The starting design is an antibody Fv modelled against D-alanyl-D-alanine carboxypeptidase. It sits on a surface of loops and helices, touching it with all three CDRs of both the heavy chain (HC) and the light chain (LC).

Target sequence: MRQWDQRSLKNLQGIHPELRRVMDRALQDSPFPFIITEGLRTIERQRELVRIGASKTLNSRHLTGHAVDLVPFVDIDKDGKVESEEMYAWPLYHRLAPAIKAAAQSENVPIVWGGDWRFKDGPHWELSWKAYPA

Starting design: VH: QVQLVQSGAEVKKPGASVKVSCKASGYTFTDDPIHWVRQAPGQGLEWMGYIFSYVGGAKYNEKFKGKATMTSDTSASTAYMELSSLRSDDTAVYYCARFIMKIGGLDYWGQGTTVTVSS VL: DIVMTQSPSTLSASVGDRVTITCKASQSIDTRLAWYQQKPGKAPKLLISDASRLQSGVPSRFSGSGSGTEFTLTISSLQPDDFATYFCQQNYDAVFTFGQGTKLEIK

Predicted complex (target, then binder):
């Protein structure tokens, strides 16, 4: 049974309970482990992300606990160390996404992946605005 | 304001080692890896790898395995790259840079550290 | 490794010209391509990410397009400040690679 690491546990504090259910199931069911790199975000950090071009809006689902950022966390090159290079391999995000969507479907929680957007945000997952309007 | 400030230029003899530092400020150092990129005189950019201070793990371009060692000191918000057994073809400018997955690019770069290896 | 090939290697142009630099990947990289500008003695500067996403503070005369294996950087009307070397870079795979660079020179 996979367990959340310390950073993930911290970043899961204050997120929507239904999003937490999806992430807990997805951790168990996904083809490899991943970590939560951001959850609830301050308005100050959101302003900075807009300033550097990482976000297009000051109305982020992170501000209300309706979103998480996550990255793969797996040892692919078999050198015996957990390697951070797994965090940037775009093919791994494409392998995670069906598993996370399936976990959300099993929990009956409408979810949106930032990797499906025009300006892609591979780490980003949020609760559907339609189902969770605020 | 995000800044990456690198250590100063180095002149070394063949066979020596050098350790270049990259001090980060203006963001949470453990949130994003620091990448290392080299540029030999008159040449293009060559990705060397990165260090992710959250786990202390590094990824290397295979070409630089055994040549480069990437480490970090989280309490000092500083990444390091050590080059061993220096040869004249290790002469280059070495840059550190921050990669942001949400942007999909190396958005902030250090000023570069010139390492010159000559006998 | 994913090989990134830029063309041309050197480009001569005049102020006011429209220029296009191309970058070709040895396999599909979706839109995971960045463009950098580098002036002599300076660190590279990120211009465009995700093939077409213009970075904050970069003039609107710069644009990027493409997906899959072929990408372009376009400067619609060259300014004196634009004479520099340009690099593409893929960040699709865990091992990042740069194109060899395109030096844009004054004609």
């Amino acid at each position: 049974m996979r367990q959340w690491d310390q950073r993930s546990l911290k970043n899961l504090q204050g997120i929507h309970p239904e999003l937490r259910r999806v992430m807990d199931r997805a951790l168990q069911d996904s083809p490899f482990p991943f970590i939560i790199t951001e959850g609830l975000r301050t308005i100050e950090r959101q302003r900075e992300l807009v300033r550097i071009g990482a976000s297009k809006t000051l109305n982020s689902r992170h501000l209300t606990g309706h979103a998480v950022d996550l990255v793969p966390f797996v040892d692919i090159d078999k050198d015996g160390k957990v390697e951070s290079e797994e965090m940037y391999a775009w093919p791994l995000y494409h392998r995670l996404a069906p598993a996370i969507k399936a976990a959300a479907q099993s929990e009956n929680v409408p979810i949106v992946w930032g990797g499906d957007w025009r300006f892609k945000d591979g780490p980003h997952w949020e609760l559907s605005w339609k189902a969770y309007p605020a | 304001q995000v800044q990456l400030v690198q250590s100063g230029a180095e002149v070394k003899k063949p066979g020596a080692s050098v350790k270049v530092s990259c001090k980060a400020s203006g963001y949470t150092f453990t949130d994003d890896p620091i990448h290392w990129v080299r540029q030999a005189p008159g040449q293009g950019l060559e990705w060397m790898g990165y260090i992710f201070s959250y786990v202390g793990g590094a990824k290397y371009n295979e070409k630089f395995k055994g040549k480069a060692t990437m480490t970090s000191d989280t309490s000092a918000s500083t990444a390091y790259m050590e080059l061993s057994s220096l040869r004249s073809d290790d002469t280059a400018v070495y840059y550190c840079a921050r990669f942001i997955m949400k942007i999909g690019g190396l958005d902030y770069w250090g000023q570069g550290t010139t390492v010159t290896v000559s006998s | 490794d994913i090989v990134m090939t830029q063309s041309p290697s050197t480009l001569s142009a005049s102020v006011g010209d429209r220029v296009t630099i191309t970058c070709k990947a040895s396999q599909s990289i979706d839109t995971r391509l960045a463009w950098y500008q580098q002036k002599p003695g300076k660190a590279p500067k990120l211009l465009i990410s995700d093939a077409s996403r213009l970075q904050s503070g970069v003039p609107s005369r710069f644009s990027g397009s493409g997906s899959g294996t072929e990408f372009t950087l376009t400067i619609s009307s060259l300014q004196p400040d634009d004479f520099a070397t340009y690099f593409c870079q893929q960040n699709y795979d865990a091992v990042f690679t740069f194109g060899q660079g395109t030096k844009l020179e004054i004609k």

Every structure and binding effect here is computed, not measured. Numbering is sequential along each chain. HC or LC marks a binder residue, and unprefixed residues belong to the target.

CDR-H2 lies along target R7 and the stretch from S84 to Y88. CDR-H3 reaches D69, D121 and W90, while the light chain covers W90, P91 and F119. Each design is made from the template, meaning the best design so far.

## Design 1: HC Y54R

HC Y54 hydrogen bonds to D5 and the R7 backbone, and rests against R7 and I35. Arginine here is predicted to be advantageous, and this becomes the template. It forms a salt bridge with E85 despite lying near the positive R7, and elsewhere HC H35 gains a hydrogen bond to Y88. A flexible polar side chain may suit this patch of mixed charges better than a ring.

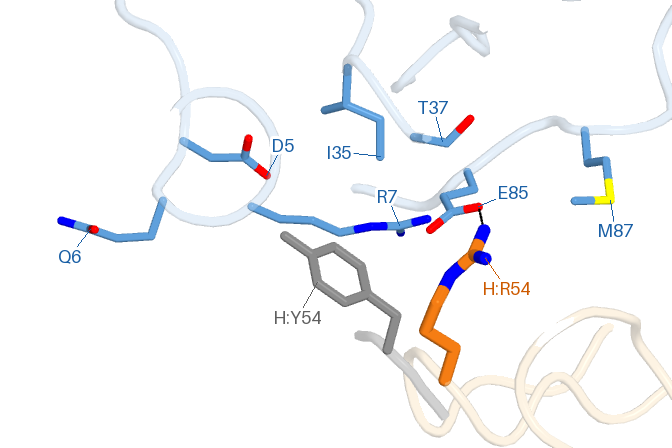
HC Y54R beside target D5, R7, I35 and E85, with the old side chain gray, the new one orange and target residues blue. Here and below, any dashes link polar atoms that lie close in one sampled model; the text follows the consensus of the predictions, so the two can differ.

## Design 2: HC K102G

HC K102, in CDR-H3, forms salt bridges with D69 and D121, touches A54 and lies near R41. With glycine the design is predicted to bind worse. Only a glancing contact with A54 remains, so the likely cost is leaving the acidic pair without a positive partner.

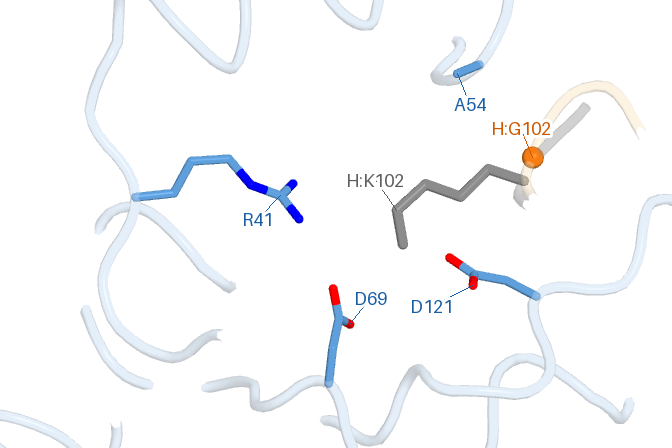
HC K102G with target R41, A54, D69 and D121.

## Design 3: HC P33V, LC T31Y/D93V

HC P33 sits against M87 and Y88. LC T31 only grazes K120, and LC D93 skims Y88, A89 and P91. The combination is a poorer predicted binder. HC V33 keeps the proline's partners, LC Y31 hydrogen bonds to K120, and LC V93 meets A89. These contacts don't explain the drop, and no one mutation can be blamed.

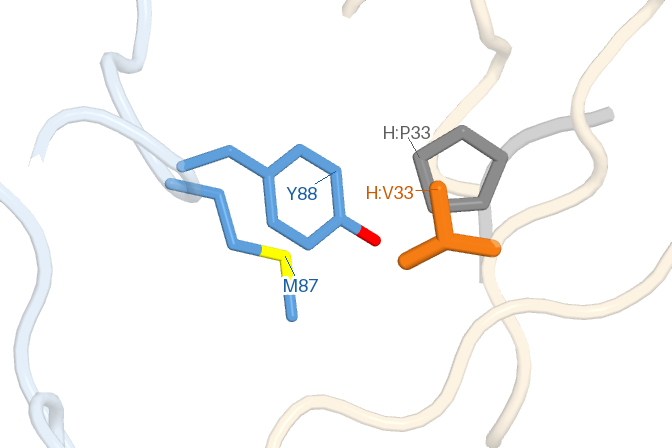
HC P33V next to target M87 and Y88.

## Design 4: HC H35Y

HC H35, in CDR-H1, lies against Y88 and hydrogen bonds to it. Tyrosine is predicted to be damaging. It loses the bond and hardly meets Y88, probably because the larger ring cannot place its polar group where histidine does.

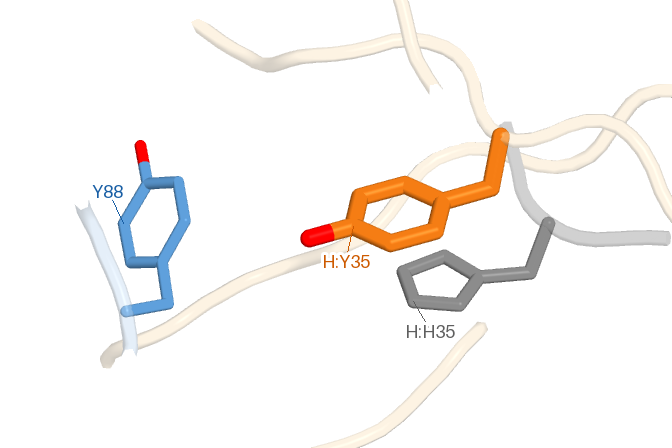
HC H35Y beside target Y88.

## Design 5: LC R32K/R53F/N91D

LC R32 leans on W90, LC R53 touches F119 and hydrogen bonds to the G53 backbone, and LC N91 brushes Y88 and W90. This set is predicted to bind far worse. LC K32 and LC F53 still meet W90 and F119 respectively, but the G53 bond goes and HC H35 loses its hold on Y88. The new charge of LC D91 near Y88 may contribute, though the effects can't be separated.

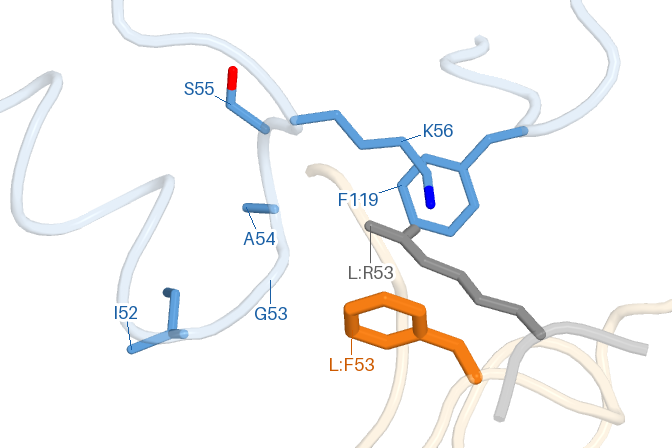
LC R53F with target G53, K56 and F119.

## Design 6: LC D50F

In the template, LC D50 of CDR-L2 rests against F119. Phenylalanine is predicted to be severely damaging. It also touches F119, so the contacts say little about why. Perhaps a small acid fits beside the loop carrying R118 and K120, where a bulky neutral ring does not.

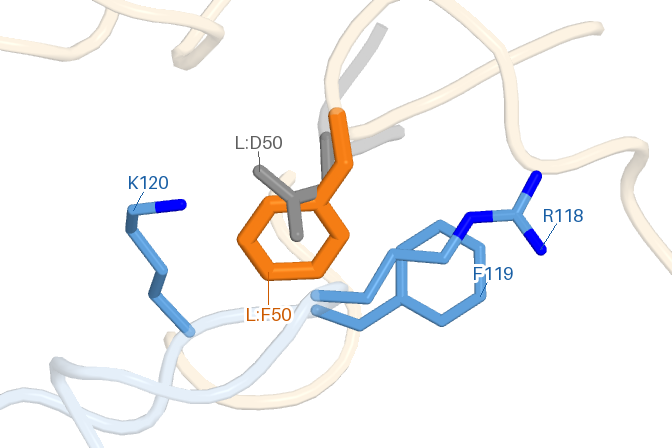
LC D50F near target R118, F119 and K120.

## Design 7: HC R54Q

HC R54 pairs with E85 while lying against the like-charged R7. Glutamine is predicted to be tolerated, with no clear change, so the template keeps arginine. HC Q54 gives up the salt bridge but hydrogen bonds to R7 without repulsion. The trade seems even, suggesting that a positive charge is optional here.

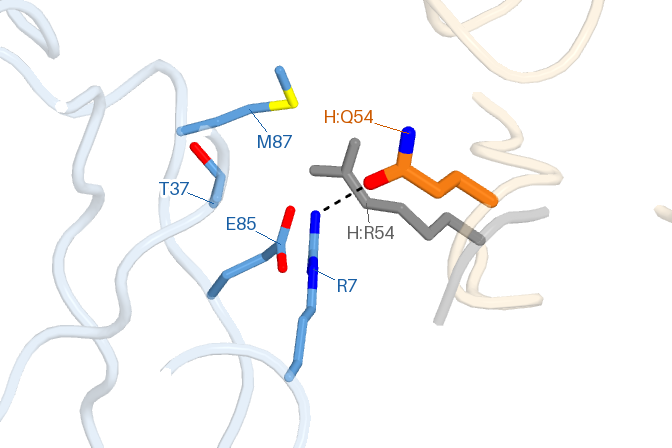
HC R54Q among target R7, T37, E85 and M87.

## Design 8: HC Y50M

HC Y50, in CDR-H2, lies against Y88. Methionine makes a poorer predicted binder. It touches S84 and Y88, but HC H35 loses its contact and hydrogen bond with Y88. The rigid ring may help hold Y88 in place for neighbouring binder residues.

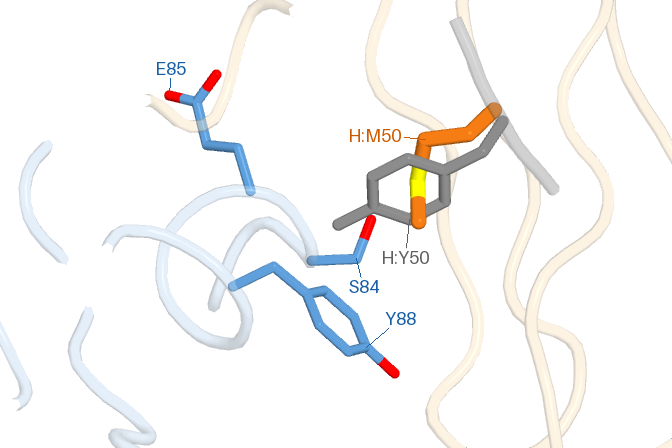
HC Y50M with target S84, E85 and Y88.

## Design 9: HC R54Y/K102R, LC D93N

HC R54 pairs with E85, HC K102 pairs with D69 and D121, and LC D93 makes only faint contacts around A89. Together these mutations are predicted to be damaging. HC Y54 returns to R7 and I35, HC R102 keeps the bridge to D121 but not D69, and LC N93 stays peripheral. Undoing the mutation from design 1 is a plausible cause, but it isn't isolated here.

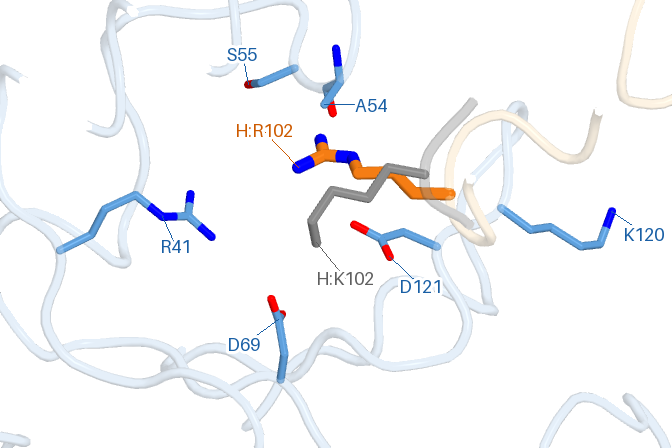
HC K102R near target R41, A54, D69 and D121.

## Design 10: HC V55A, LC S52P/Y92G

HC V55 grazes R7 and E85, and LC S52 grazes F119. LC Y92 covers W90 and P91, and its backbone hydrogen bonds to that of W90. The design is predicted to bind about equally well and is not carried forward. LC G92 loses the bond and most of the packing, while LC P52 remains marginal. Gains may compensate: HC A55 meets E85, LC A94 meets A89, and LC R32 hydrogen bonds to H94.

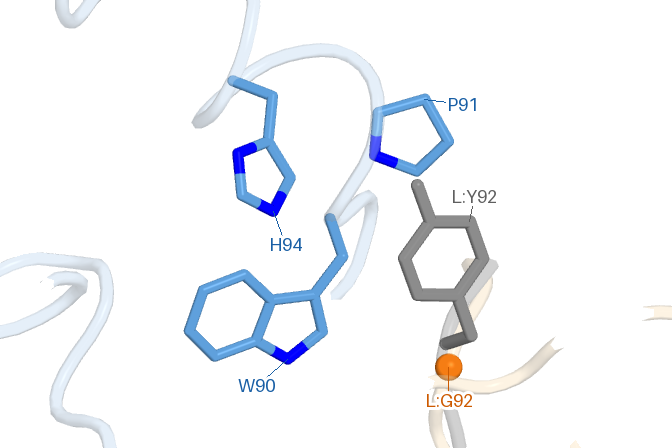
LC Y92G beside target W90, P91 and H94.

## Design 11: HC H35L, LC Y92V/F96L

HC H35 and LC F96 both contact Y88, and LC Y92 lies over W90 and P91. The result is a much poorer predicted binder. Neither leucine keeps a stable contact with the target, and LC V92 retains only the backbone bond to W90. Stripping partners from Y88 is the likeliest reason, in line with design 4, though each mutation's share is unknown.

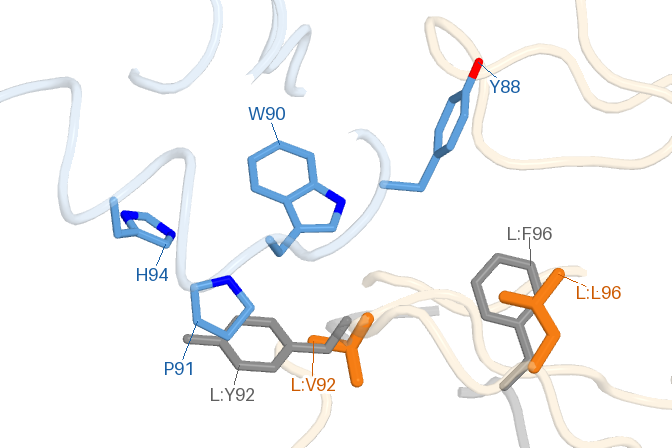
LC Y92V/F96L with target Y88, W90, P91 and H94.

## Design 12: HC F52N

HC F52, in CDR-H2, presses against E85 and M87. With asparagine the design is predicted to bind better, and it becomes the template, retaining HC R54. HC N52 hydrogen bonds to E85, and HC K59 gains a bond to S84. An amide probably suits the E85 carboxylate better than a nonpolar ring with no donor to offer.

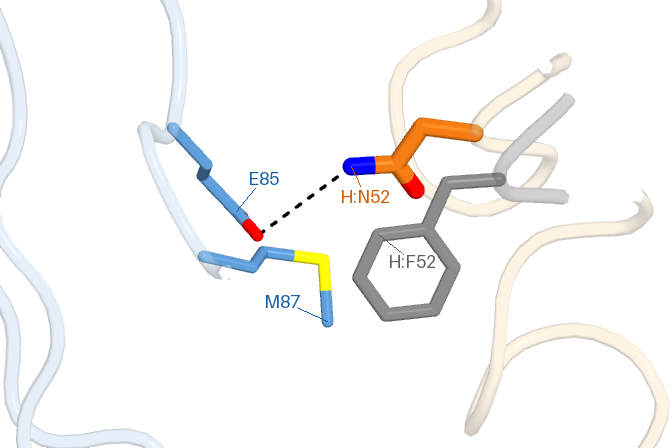
HC F52N next to target E85 and M87.

## Design 13: HC V55S/K102R, LC R32Q

HC V55 scarcely reaches E85, HC K102 bridges D69 and D121 close to R41, and LC R32 leans on W90. The trio is predicted to be advantageous, and all three mutations enter the template. LC Q32 adds a hydrogen bond to W90, HC R102 pairs with D121, and HC S55 has no lasting contact. Elsewhere, HC V2 and HC Y27 settle against I52, and the HC G26 backbone bonds to R51. The W90 bond and wider footprint could both help, but no single mutation can take the credit.

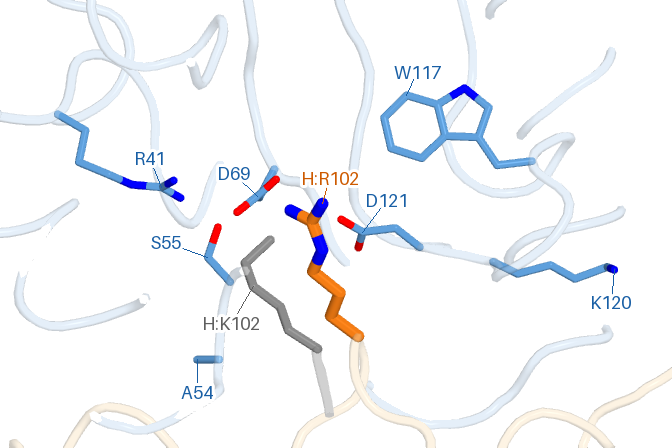
HC K102R among target R41, D69, W117, K120 and D121.

## Design 14: HC D107N

HC D107, at the base of CDR-H3, only brushes I52. Asparagine is predicted to be neutral, so the template stands. It makes the same faint contact, while HC Y108 replaces HC R98 in bonding to the I52 backbone. The charge at this edge position seems to matter little.

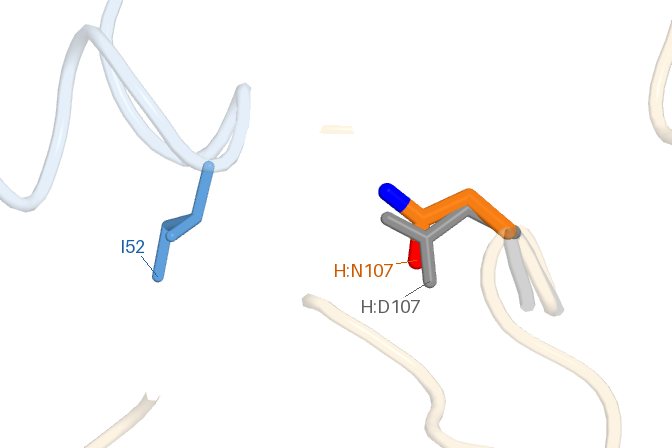
HC D107N near target I52.

## Design 15: LC Y92W

LC Y92, in CDR-L3, still covers W90 and P91 and makes its backbone bond to W90. Tryptophan is predicted to be tolerated without a gain, and tyrosine stays. The larger ring keeps those contacts and reaches H94, but LC D30 loses its hydrogen bond to H94. Together with design 10, this suggests a permissive position.

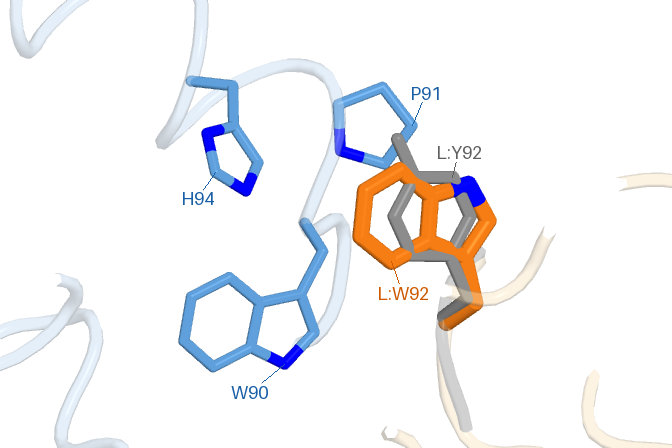
LC Y92W with target W90, P91 and H94.

## Design 16: HC R102K

HC R102 lies against D121 and forms a salt bridge with it. Restoring lysine gives a comparable predicted binder, and the template keeps arginine. Lysine reaches D69 as well as D121 but comes close to the positive R41. Either cation apparently serves, so the gain in design 13 probably owes more to its other mutations.

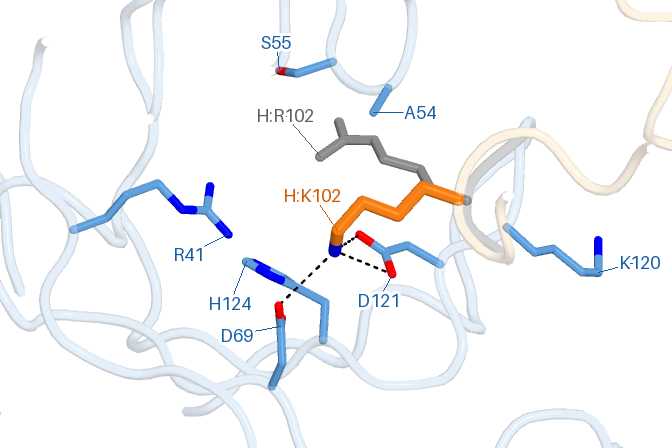
HC R102K beside target R41, D69, D121 and H124.

## The resulting design

The best overall is design 13, which carries HC F52N/Y54R/V55S/K102R and LC R32Q. It is predicted to bind far better than the start, and its interface is modelled with confidence.

Final design: VH: QVQLVQSGAEVKKPGASVKVSCKASGYTFTDDPIHWVRQAPGQGLEWMGYINSRSGGAKYNEKFKGKATMTSDTSASTAYMELSSLRSDDTAVYYCARFIMRIGGLDYWGQGTTVTVSS VL: DIVMTQSPSTLSASVGDRVTITCKASQSIDTQLAWYQQKPGKAPKLLISDASRLQSGVPSRFSGSGSGTEFTLTISSLQPDDFATYFCQQNYDAVFTFGQGTKLEIK

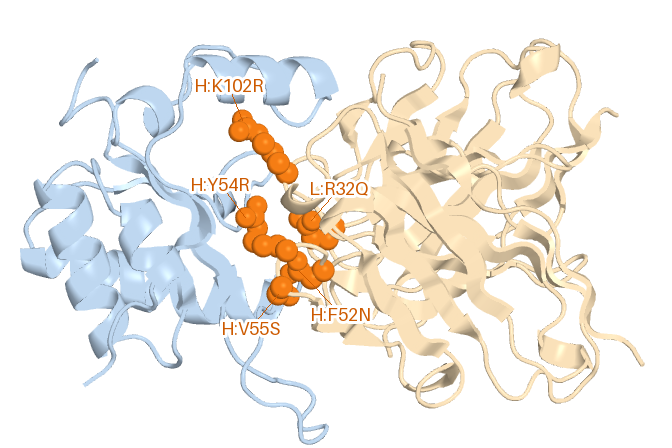
The whole final complex, with the target pale blue, the binder pale orange and side chains that differ from the start as orange spheres.

## What this target wants

The predictions favor a snug aromatic surround for target Y88, including HC H35, HC Y50 and LC F96, with HC M101 spanning Y88 and W90. They also favor lysine or arginine at HC 102 to meet D121, and aspartate over a bulky ring at LC 50 beside F119.

Near R7 and E85, polar side chains are predicted to do better than aromatic ones: asparagine at HC 52, and arginine or glutamine at HC 54. Glutamine at LC 32, against W90, and serine at HC 55 are supported only as part of a combination. LC 92 and HC 107 appear to allow some variation.

The predictions argue against glycine at HC 102, tyrosine at HC 35, methionine at HC 50 and especially phenylalanine at LC 50. Be wary too of changing several residues around Y88 at once, since both combinations that break its hydrogen bond to HC H35 are predicted to bind far worse.